# Side-chain changes in a nanobody designed against a Micromonospora carrier domain-containing protein

The starting design was a nanobody modelled against a largely helical face of a carrier domain-containing protein from Micromonospora. All structures and binding effects described here were predicted, not measured.

Target sequence: MDDIERAIHDFIADVLLEGEDISFDERTPLLEHRLIDSLNVEELIAFVESTYSITLSDWPHSKWETIQNMAGLIRAHSPTISGGRHAQNRRHA

Starting nanobody, numbered sequentially rather than by an antibody scheme: QVQLVESGGGVVQAGGSLRLSCAASGSISSIFYMAWYRQAPGNVRRLVAAIFIKSGRTNYEDSVRGRFTISRDNAENTVSLQMNSLKPEDTAIYYCNVWYRSAETGRILFSWGQGTQVTVSS

This is the structural model for those sequences.
């Protein structure tokens, strides 16, 4: 896992699951396997959007169903990562 | 409602040090995550350092790794950022961010501080 994937993983493990011993990785489908219920999805979205300055609602849920998918969107679109060129190119507006 | 009180900002010469502090108060049953972000003029707010309270795991922006240290105070609702070897490019407004469980609602919520200015002169 890279730094983005690890940060998302640690938020899920420590904050949403509160340290329960539940095994998952960057490829685990989060909603399909009921790792995260609908209430926890809002907190995860808020964490990612506030941490990386992106708007996940610009993409259908199927585009960020795994940590790996989320990290891909962040790398491509976050102004905190790409230095502006990717942010300009990926506004979808 | 949770309030965050930031302190420790100011003006310092390059190579100097500052220590930021953020104290959370209000209806908090537990704190999960505390972080510092910064925003320079004309830029987006960026993560500087974070700590996950239960695990103690930390995360740092590459440009501050080895120079900045995030730590939790023995007072359980306070986080500090020790900033050493400061550079002019560290000049920004620094914001505290906290994720917590509300004692009023039982929900997971977050709050932002109002910001504290750090200015590093060369």
């Amino acid at each position: 896992m890279d730094d983005i994937e690890r940060a998302i993983h640690d938020f899920i493990a420590d904050v949403l699951l509160e340290g329960e011993d539940i095994s998952f990785d960057e490829r685990t489908p989060l909603l399909e396997h009921r790792l995260i219920d609908s209430l926890n999805v809002e907190e995860l979205i808020a964490f990612v959007e506030s941490t990386y300055s992106i708007t996940l609602s610009d993409w259908p849920h199927s585009k960020w169903e795994t940590i790996q998918n989320m990290a891909g969107l962040i790398r491509a679109h976050s102004p905190t990562i790409s230095g502006g060129r990717h942010a300009q190119n990926r506004r979808h507006a | 409602q949770v309030q965050l009180v930031e302190s420790g900002g100011g003006v310092v010469q390059a190579g100097g040090s500052l220590r930021l502090s953020c104290a959370a108060s209000g209806s908090i049953s537990s704190i999960f995550y505390m972080a510092w972000y910064r925003q320079a003029p004309g830029n987006v707010r960026r993560l500087v350092a974070a700590i996950f309270i239960k695990s103690g795991r930390t995360n740092y922006e590459d440009s501050v790794r080895g120079r900045f240290t995030i730590s939790r105070d023995n007072a359980e609702n306070t986080v500090s950022l020790q900033m050493n070897s400061l550079k002019p490019e560290d000049t920004a407004i620094y914001y505290c961010n906290v994720w917590y469980r509300s004692a009023e609602t039982g929900r997971i919520l977050f709050s932002w501080g109002q910001g504290t200015q750090v200015t590093v002169s060369s």

In CDR2, Phe52 lay against target Asp10, Phe11, Asp14 and Val15, while Trp99 of CDR3 met target Phe11, Glu43, Ala46 and Phe47. Binder Arg101 formed a salt bridge with target Glu18. The framework also took part, reaching target Thr51, Pro79 and Thr80.

## 1. R57S

Arg57 in CDR2 formed a salt bridge with target Asp10 but lay near target Arg6. With serine, the modelled interaction became stronger, and this variant became the parent. Ser57 hydrogen-bonded to Asp10, and binder Ser55 gained a backbone hydrogen bond to target Asp14. Relief of repulsion from Arg6 probably outweighed the lost salt bridge.

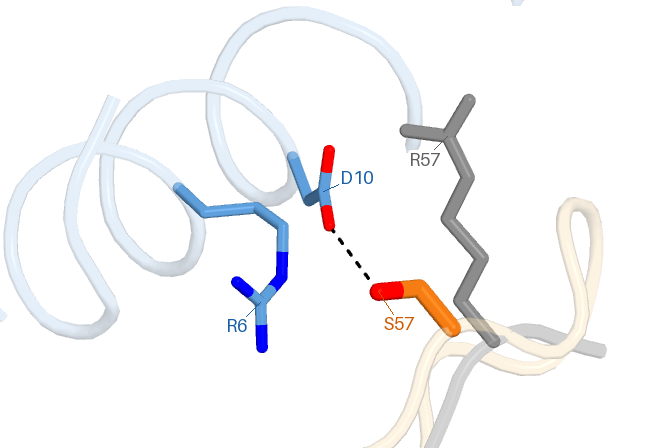
R57S beside target Arg6 and Asp10, with the old side chain gray, the new one orange and target residues blue. Only one of the repeated predictions is pictured each time, with dashes for its possible hydrogen bonds; the text goes by what most predictions agree on, which may be fewer bonds.

## 2. Y33W and S55H

Tyr33 in CDR1 rested on target Phe47, and Ser55 in CDR2 hydrogen-bonded twice to target Asp14. The calculation disfavored the pair. Trp33 still met Phe47, but His55 kept only one bond to Asp14. That loss or either larger ring may have been responsible.

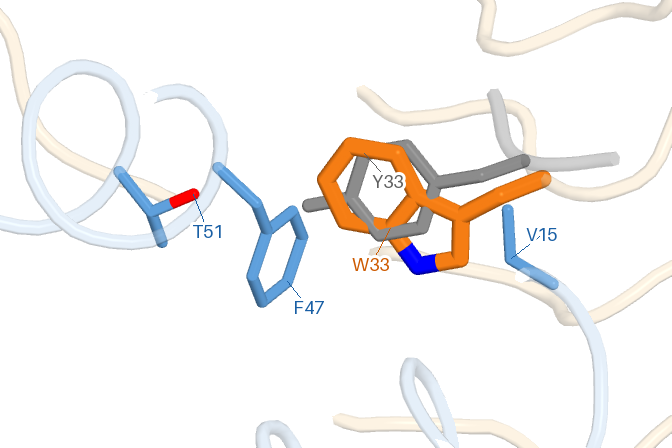
Y33W with target Val15, Phe47 and Thr51.

## 3. F32L and K54R

Phe32 in CDR1 touched target Val15 and Glu18; Lys54 in CDR2 touched target Gly19 and hydrogen-bonded to the Glu18 backbone. Together the changes strengthened the modelled interaction, and both were retained. Leu32 contacted only Val15, while Arg54 preserved the lysine's contacts and added packing against Glu18. Binder Ser55 lost its backbone bond. Better coverage of the target loop may have helped, although neither change was tested alone.

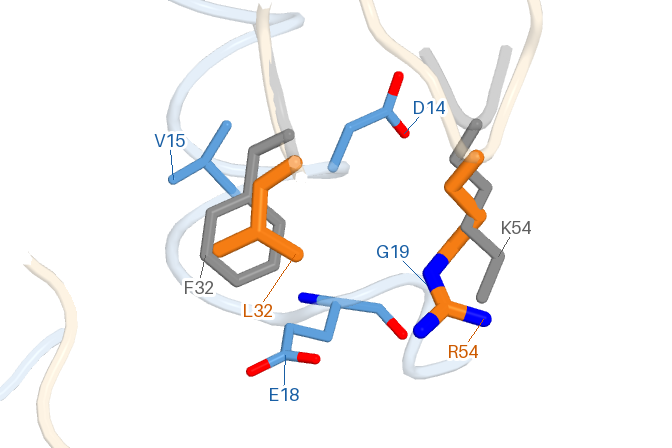
F32L and K54R with target Asp14, Val15, Glu18 and Gly19.

## 4. F52R and I108V

Binder Phe52 covered target Asp10, Phe11, Asp14 and Val15, and Ile108 in CDR3 touched target Val15, Leu16 and Glu43. This variant was strongly disfavored by the calculation. No reliable pose emerged, so contacts could not explain the result. Burying a charge near Phe11 was a plausible cost, but the smaller valine may also have contributed.

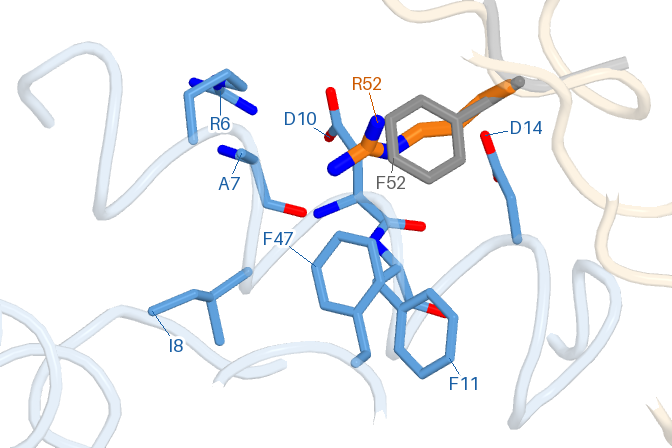
F52R laid onto the parent's pose, near target Asp10, Phe11 and Asp14.

## 5. I108L

Binder Ile108, against target Val15, Leu16 and Glu43, was exchanged for its isomer. The calculation favored leucine, and the variant became the parent. Leu108 gave up Leu16, but binder Trp99 now reached Val15, and binder Leu32 and Val44 reached target Glu18 and Ser53, respectively. Moving the side-chain branch apparently let neighboring residues settle around Val15.

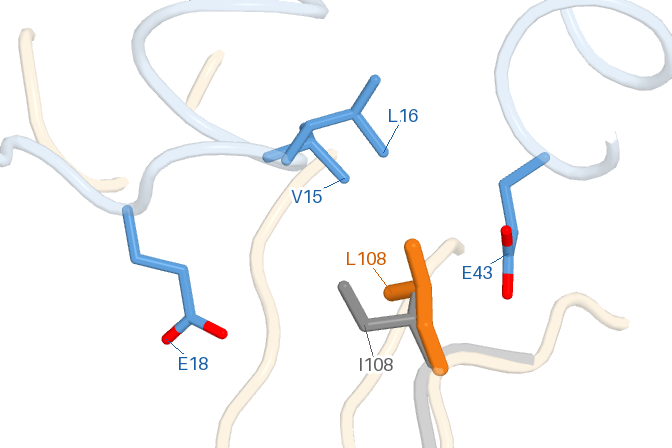
I108L with target Val15, Leu16, Glu18 and Glu43.

## 6. L32W

Binder Leu32 lay against target Val15 and Glu18. Tryptophan made the modelled interaction much weaker. It touched the same residues, but binder Trp99 lost Val15, suggesting that the bulky indole disturbed nearby packing.

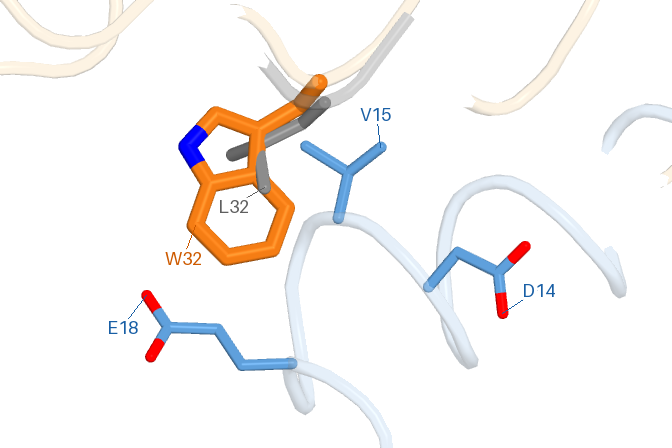
L32W with target Asp14, Val15 and Glu18.

## 7. L32Q and F52S

Binder Leu32 and Phe52 shared target Val15, with Phe52 also covering target Asp10, Phe11 and Asp14. The calculation heavily disfavored this polar pair. The pose shifted, Gln32 only grazed Val15, and Ser52 reached Asp14 alone. Uncovering the hydrophobic patch was the likely cause.

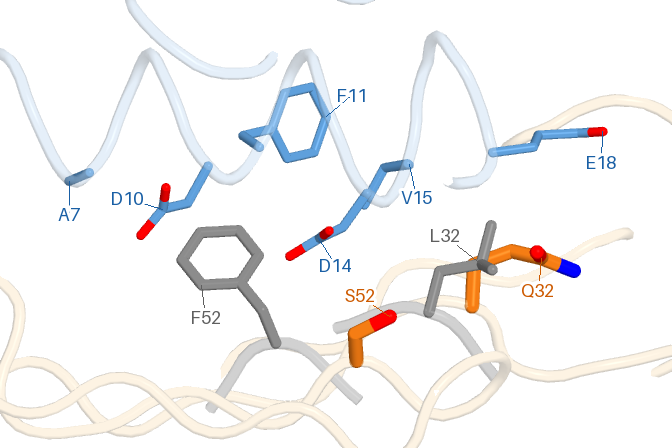
L32Q and F52S with target Phe11, Asp14, Val15 and Glu18.

## 8. L108N

In the parent, Leu108 spanned target Val15 and Glu43. The modelled interaction weakened with asparagine. Asn108 hydrogen-bonded to Glu43 but left Val15, as did binder Trp99. The new bond seemingly could not repay the lost nonpolar packing.

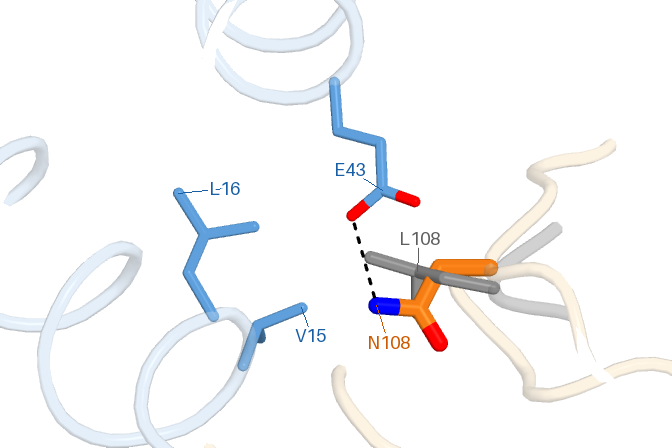
L108N with target Val15, Leu16 and Glu43.

## 9. F52Y

This change added a hydroxyl to the binder ring that covered target Asp10, Phe11, Asp14 and Val15. It was disfavored by the calculation. Tyr52 kept those contacts and hydrogen-bonded to the backbone of target Ala7, but binder Ser57 lost its bond to Asp10. Accommodating the hydroxyl perhaps cost more than it returned.

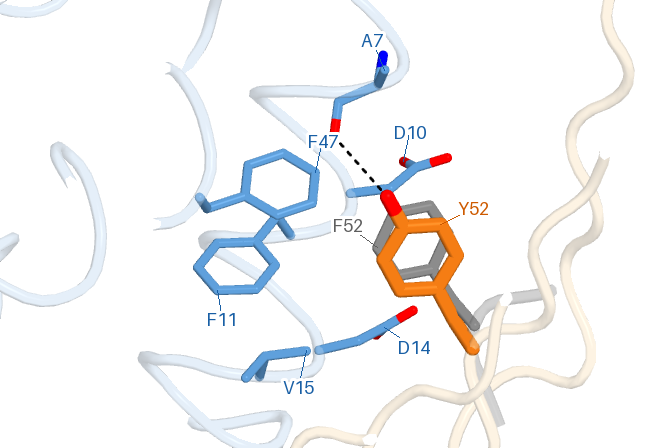
F52Y with target Ala7, Asp10, Phe11, Asp14 and Val15.

## 10. F52S and R101I

Binder Phe52 sat over the target helix around Phe11, while Arg101 in CDR3 paired with target Glu18. Replacing both gave a weaker modelled interaction. Ser52 touched only target Asp14, and Ile101 found no lasting partner. The nanobody shifted, with its Leu32 losing contact and its framework Gln39 reaching target Pro79 and Ile81. Losing the ring, the salt bridge or both could explain the decline.

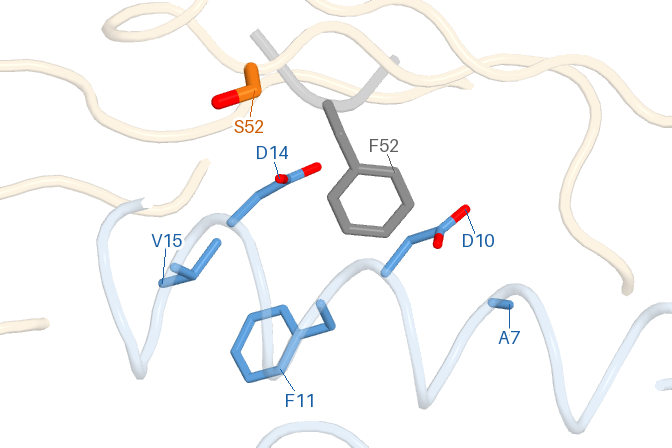
F52S with target Asp10, Phe11, Asp14 and Val15.

## 11. L32K and R54S

Binder Leu32 touched target Val15 and Glu18, and binder Arg54 ran along target Asp14, Glu18 and Gly19. The calculation disfavored the combination. Lys32 kept the leucine's partners, whereas Ser54 retained only Asp14 and made no bond to the Glu18 backbone. Serine was probably too short for the loop, though a charge beside Val15 may also have hurt.

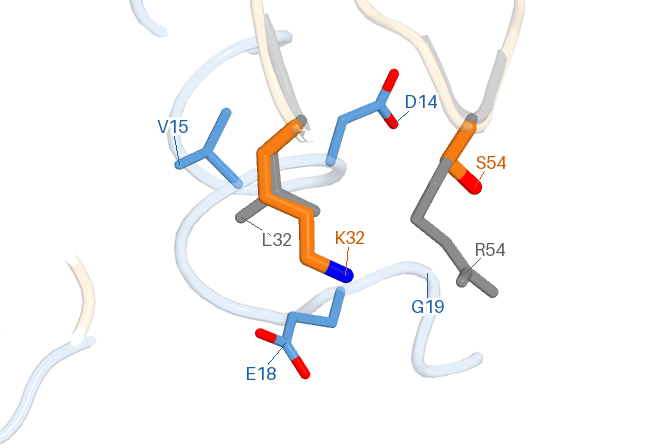
L32K and R54S with target Asp14, Val15, Glu18 and Gly19.

## 12. W99R

Binder Trp99 contacted target Phe11, Val15, Glu43, Ala46 and Phe47. With arginine, the modelled interaction was far weaker, and the nanobody could not be placed reliably. A flexible, charged chain presumably could not replace a broad ring on this mostly nonpolar surface, even with Glu43 nearby.

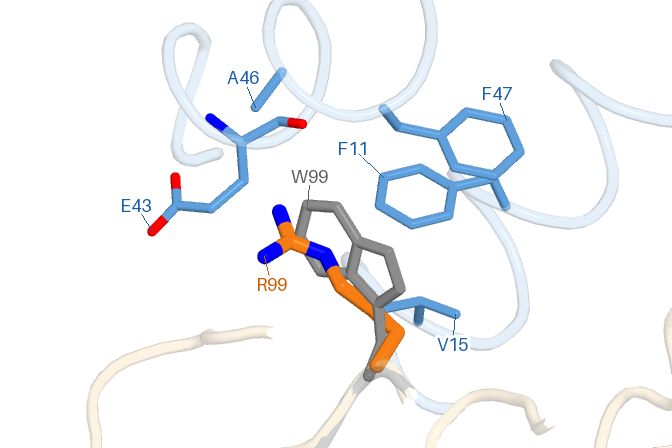
W99R laid onto the parent's pose, with target Phe11, Val15, Glu43, Ala46 and Phe47.

## 13. L32T

Threonine replaced binder Leu32 beside target Val15 and Glu18. The modelled interaction became weaker. Thr32 touched only Val15, and binder Trp99 and Leu47 lost target Val15 and Thr51, respectively. The shorter, more polar residue probably filled the site less well.

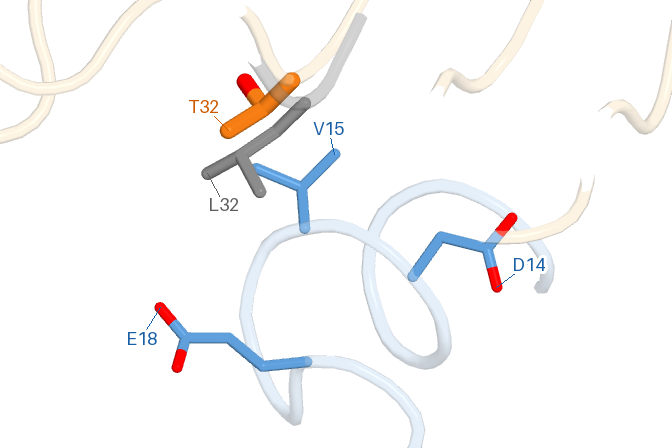
L32T with target Asp14, Val15 and Glu18.

## 14. L32Y

The same binder leucine, resting on target Val15 and Glu18, was changed to tyrosine. This was disfavored by the calculation. Tyr32 kept both partners and added a hydrogen bond to Glu18, yet binder Trp99 lost Val15. As with tryptophan, a large ring seemed to unsettle its neighbors.

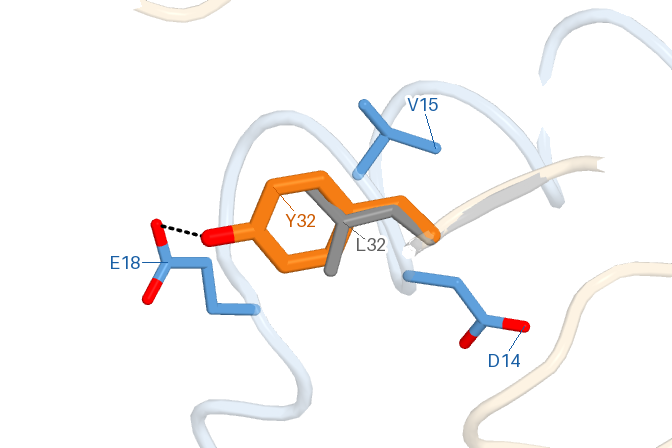
L32Y with target Asp14, Val15 and Glu18.

## 15. L108Y

Binder Leu108 sat against target Val15 and Glu43. Tyrosine weakened the modelled interaction sharply. It kept Glu43 and hydrogen-bonded to target Glu18, but neither it nor binder Trp99 touched Val15. The ring was probably too large for the space that leucine had occupied.

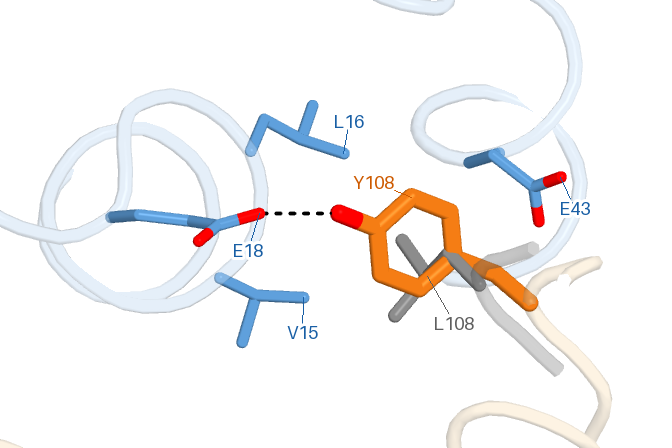
L108Y with target Val15, Leu16, Glu18 and Glu43.

## 16. L108M

An unbranched nonpolar chain replaced binder Leu108 at target Val15 and Glu43. The calculation disfavored it. Met108 preserved both contacts, but binder Trp99 lost Val15 and binder Leu32 lost target Glu18. Shape therefore appeared to matter here as well as hydrophobicity.

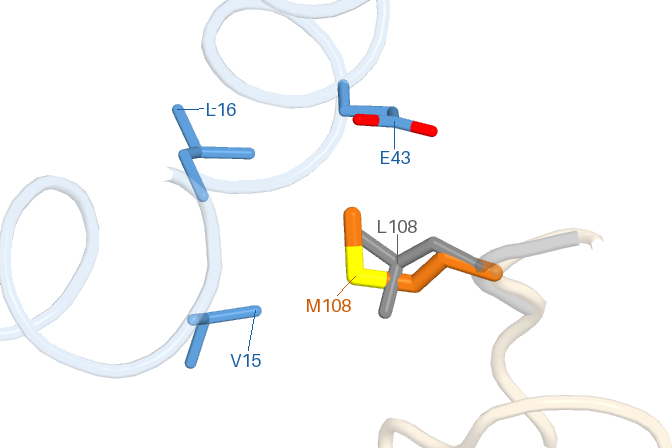
L108M with target Val15, Leu16 and Glu43.

## 17. S55V

Binder Ser55 hydrogen-bonded to target Asp14. Valine left the modelled interaction weaker. It merely rested against Asp14, and binder Ser57 lost its bond to target Asp10. A new salt bridge from binder Arg54 to Asp14 apparently did not compensate.

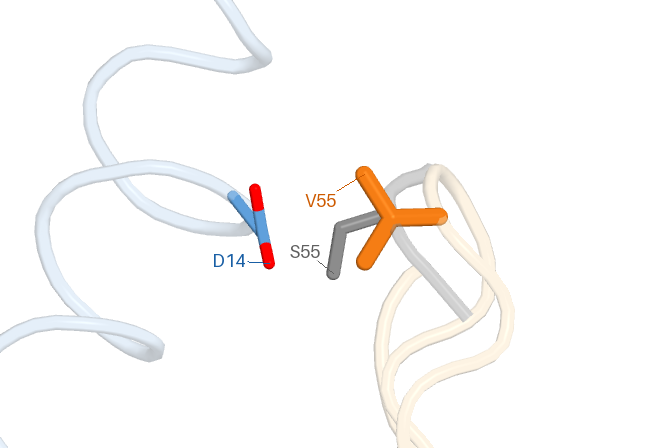
S55V with target Asp14.

## 18. F52V

Binder Phe52 spanned target Asp10, Phe11, Asp14 and Val15. The smaller valine was disfavored by the calculation. It touched only the two aspartates, and binder Trp99 lost Val15, although binder Tyr33 gained it. Valine seemed too short to reach the nonpolar part of the site.

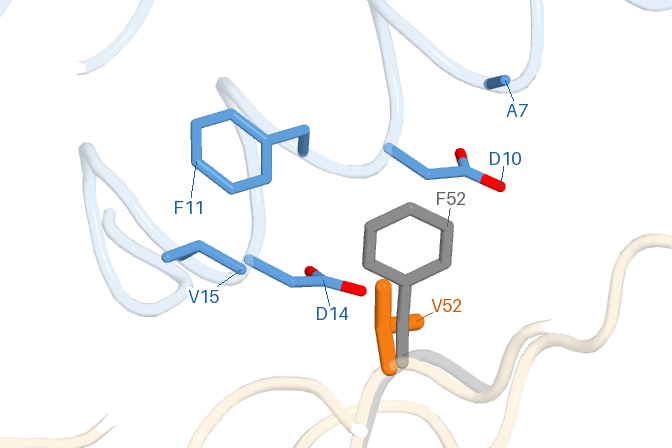
F52V with target Asp10, Phe11, Asp14 and Val15.

## The final design and the target's preferences

The best design was variant 5, which carried F32L, K54R, R57S and I108L. Its modelled interaction was much stronger than that of the starting design, and its interface was predicted with confidence.

Final sequence: QVQLVESGGGVVQAGGSLRLSCAASGSISSILYMAWYRQAPGNVRRLVAAIFIRSGSTNYEDSVRGRFTISRDNAENTVSLQMNSLKPEDTAIYYCNVWYRSAETGRLLFSWGQGTQVTVSS

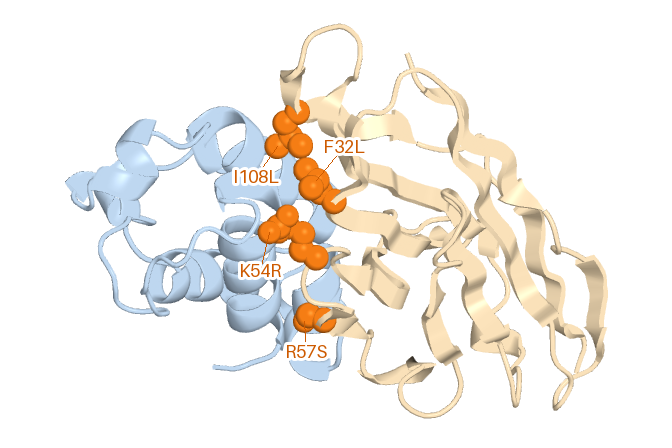
The final complex, with the target pale blue, the binder pale orange and the changed side chains as orange spheres.

The predictions favored a closely fitted nonpolar cover over target Phe11, Val15 and Phe47, built on binder Phe52 and Trp99 and flanked by leucines at 32 and 108. At the acidic rim, they favored small hydrogen-bonding serines at binder positions 55 and 57, facing target Asp14 and Asp10. Binder Arg54 and Arg101 engaged the target's Glu18 loop, although their individual contributions were never isolated.

The calculations argued against positive charge near target Arg6 or in place of the central aromatic rings, and against shrinking or hydroxylating binder Phe52. They also disfavored bulky rings or short polar residues at binder positions 32 and 108, where new hydrogen bonds did not appear to offset poorer packing around target Val15.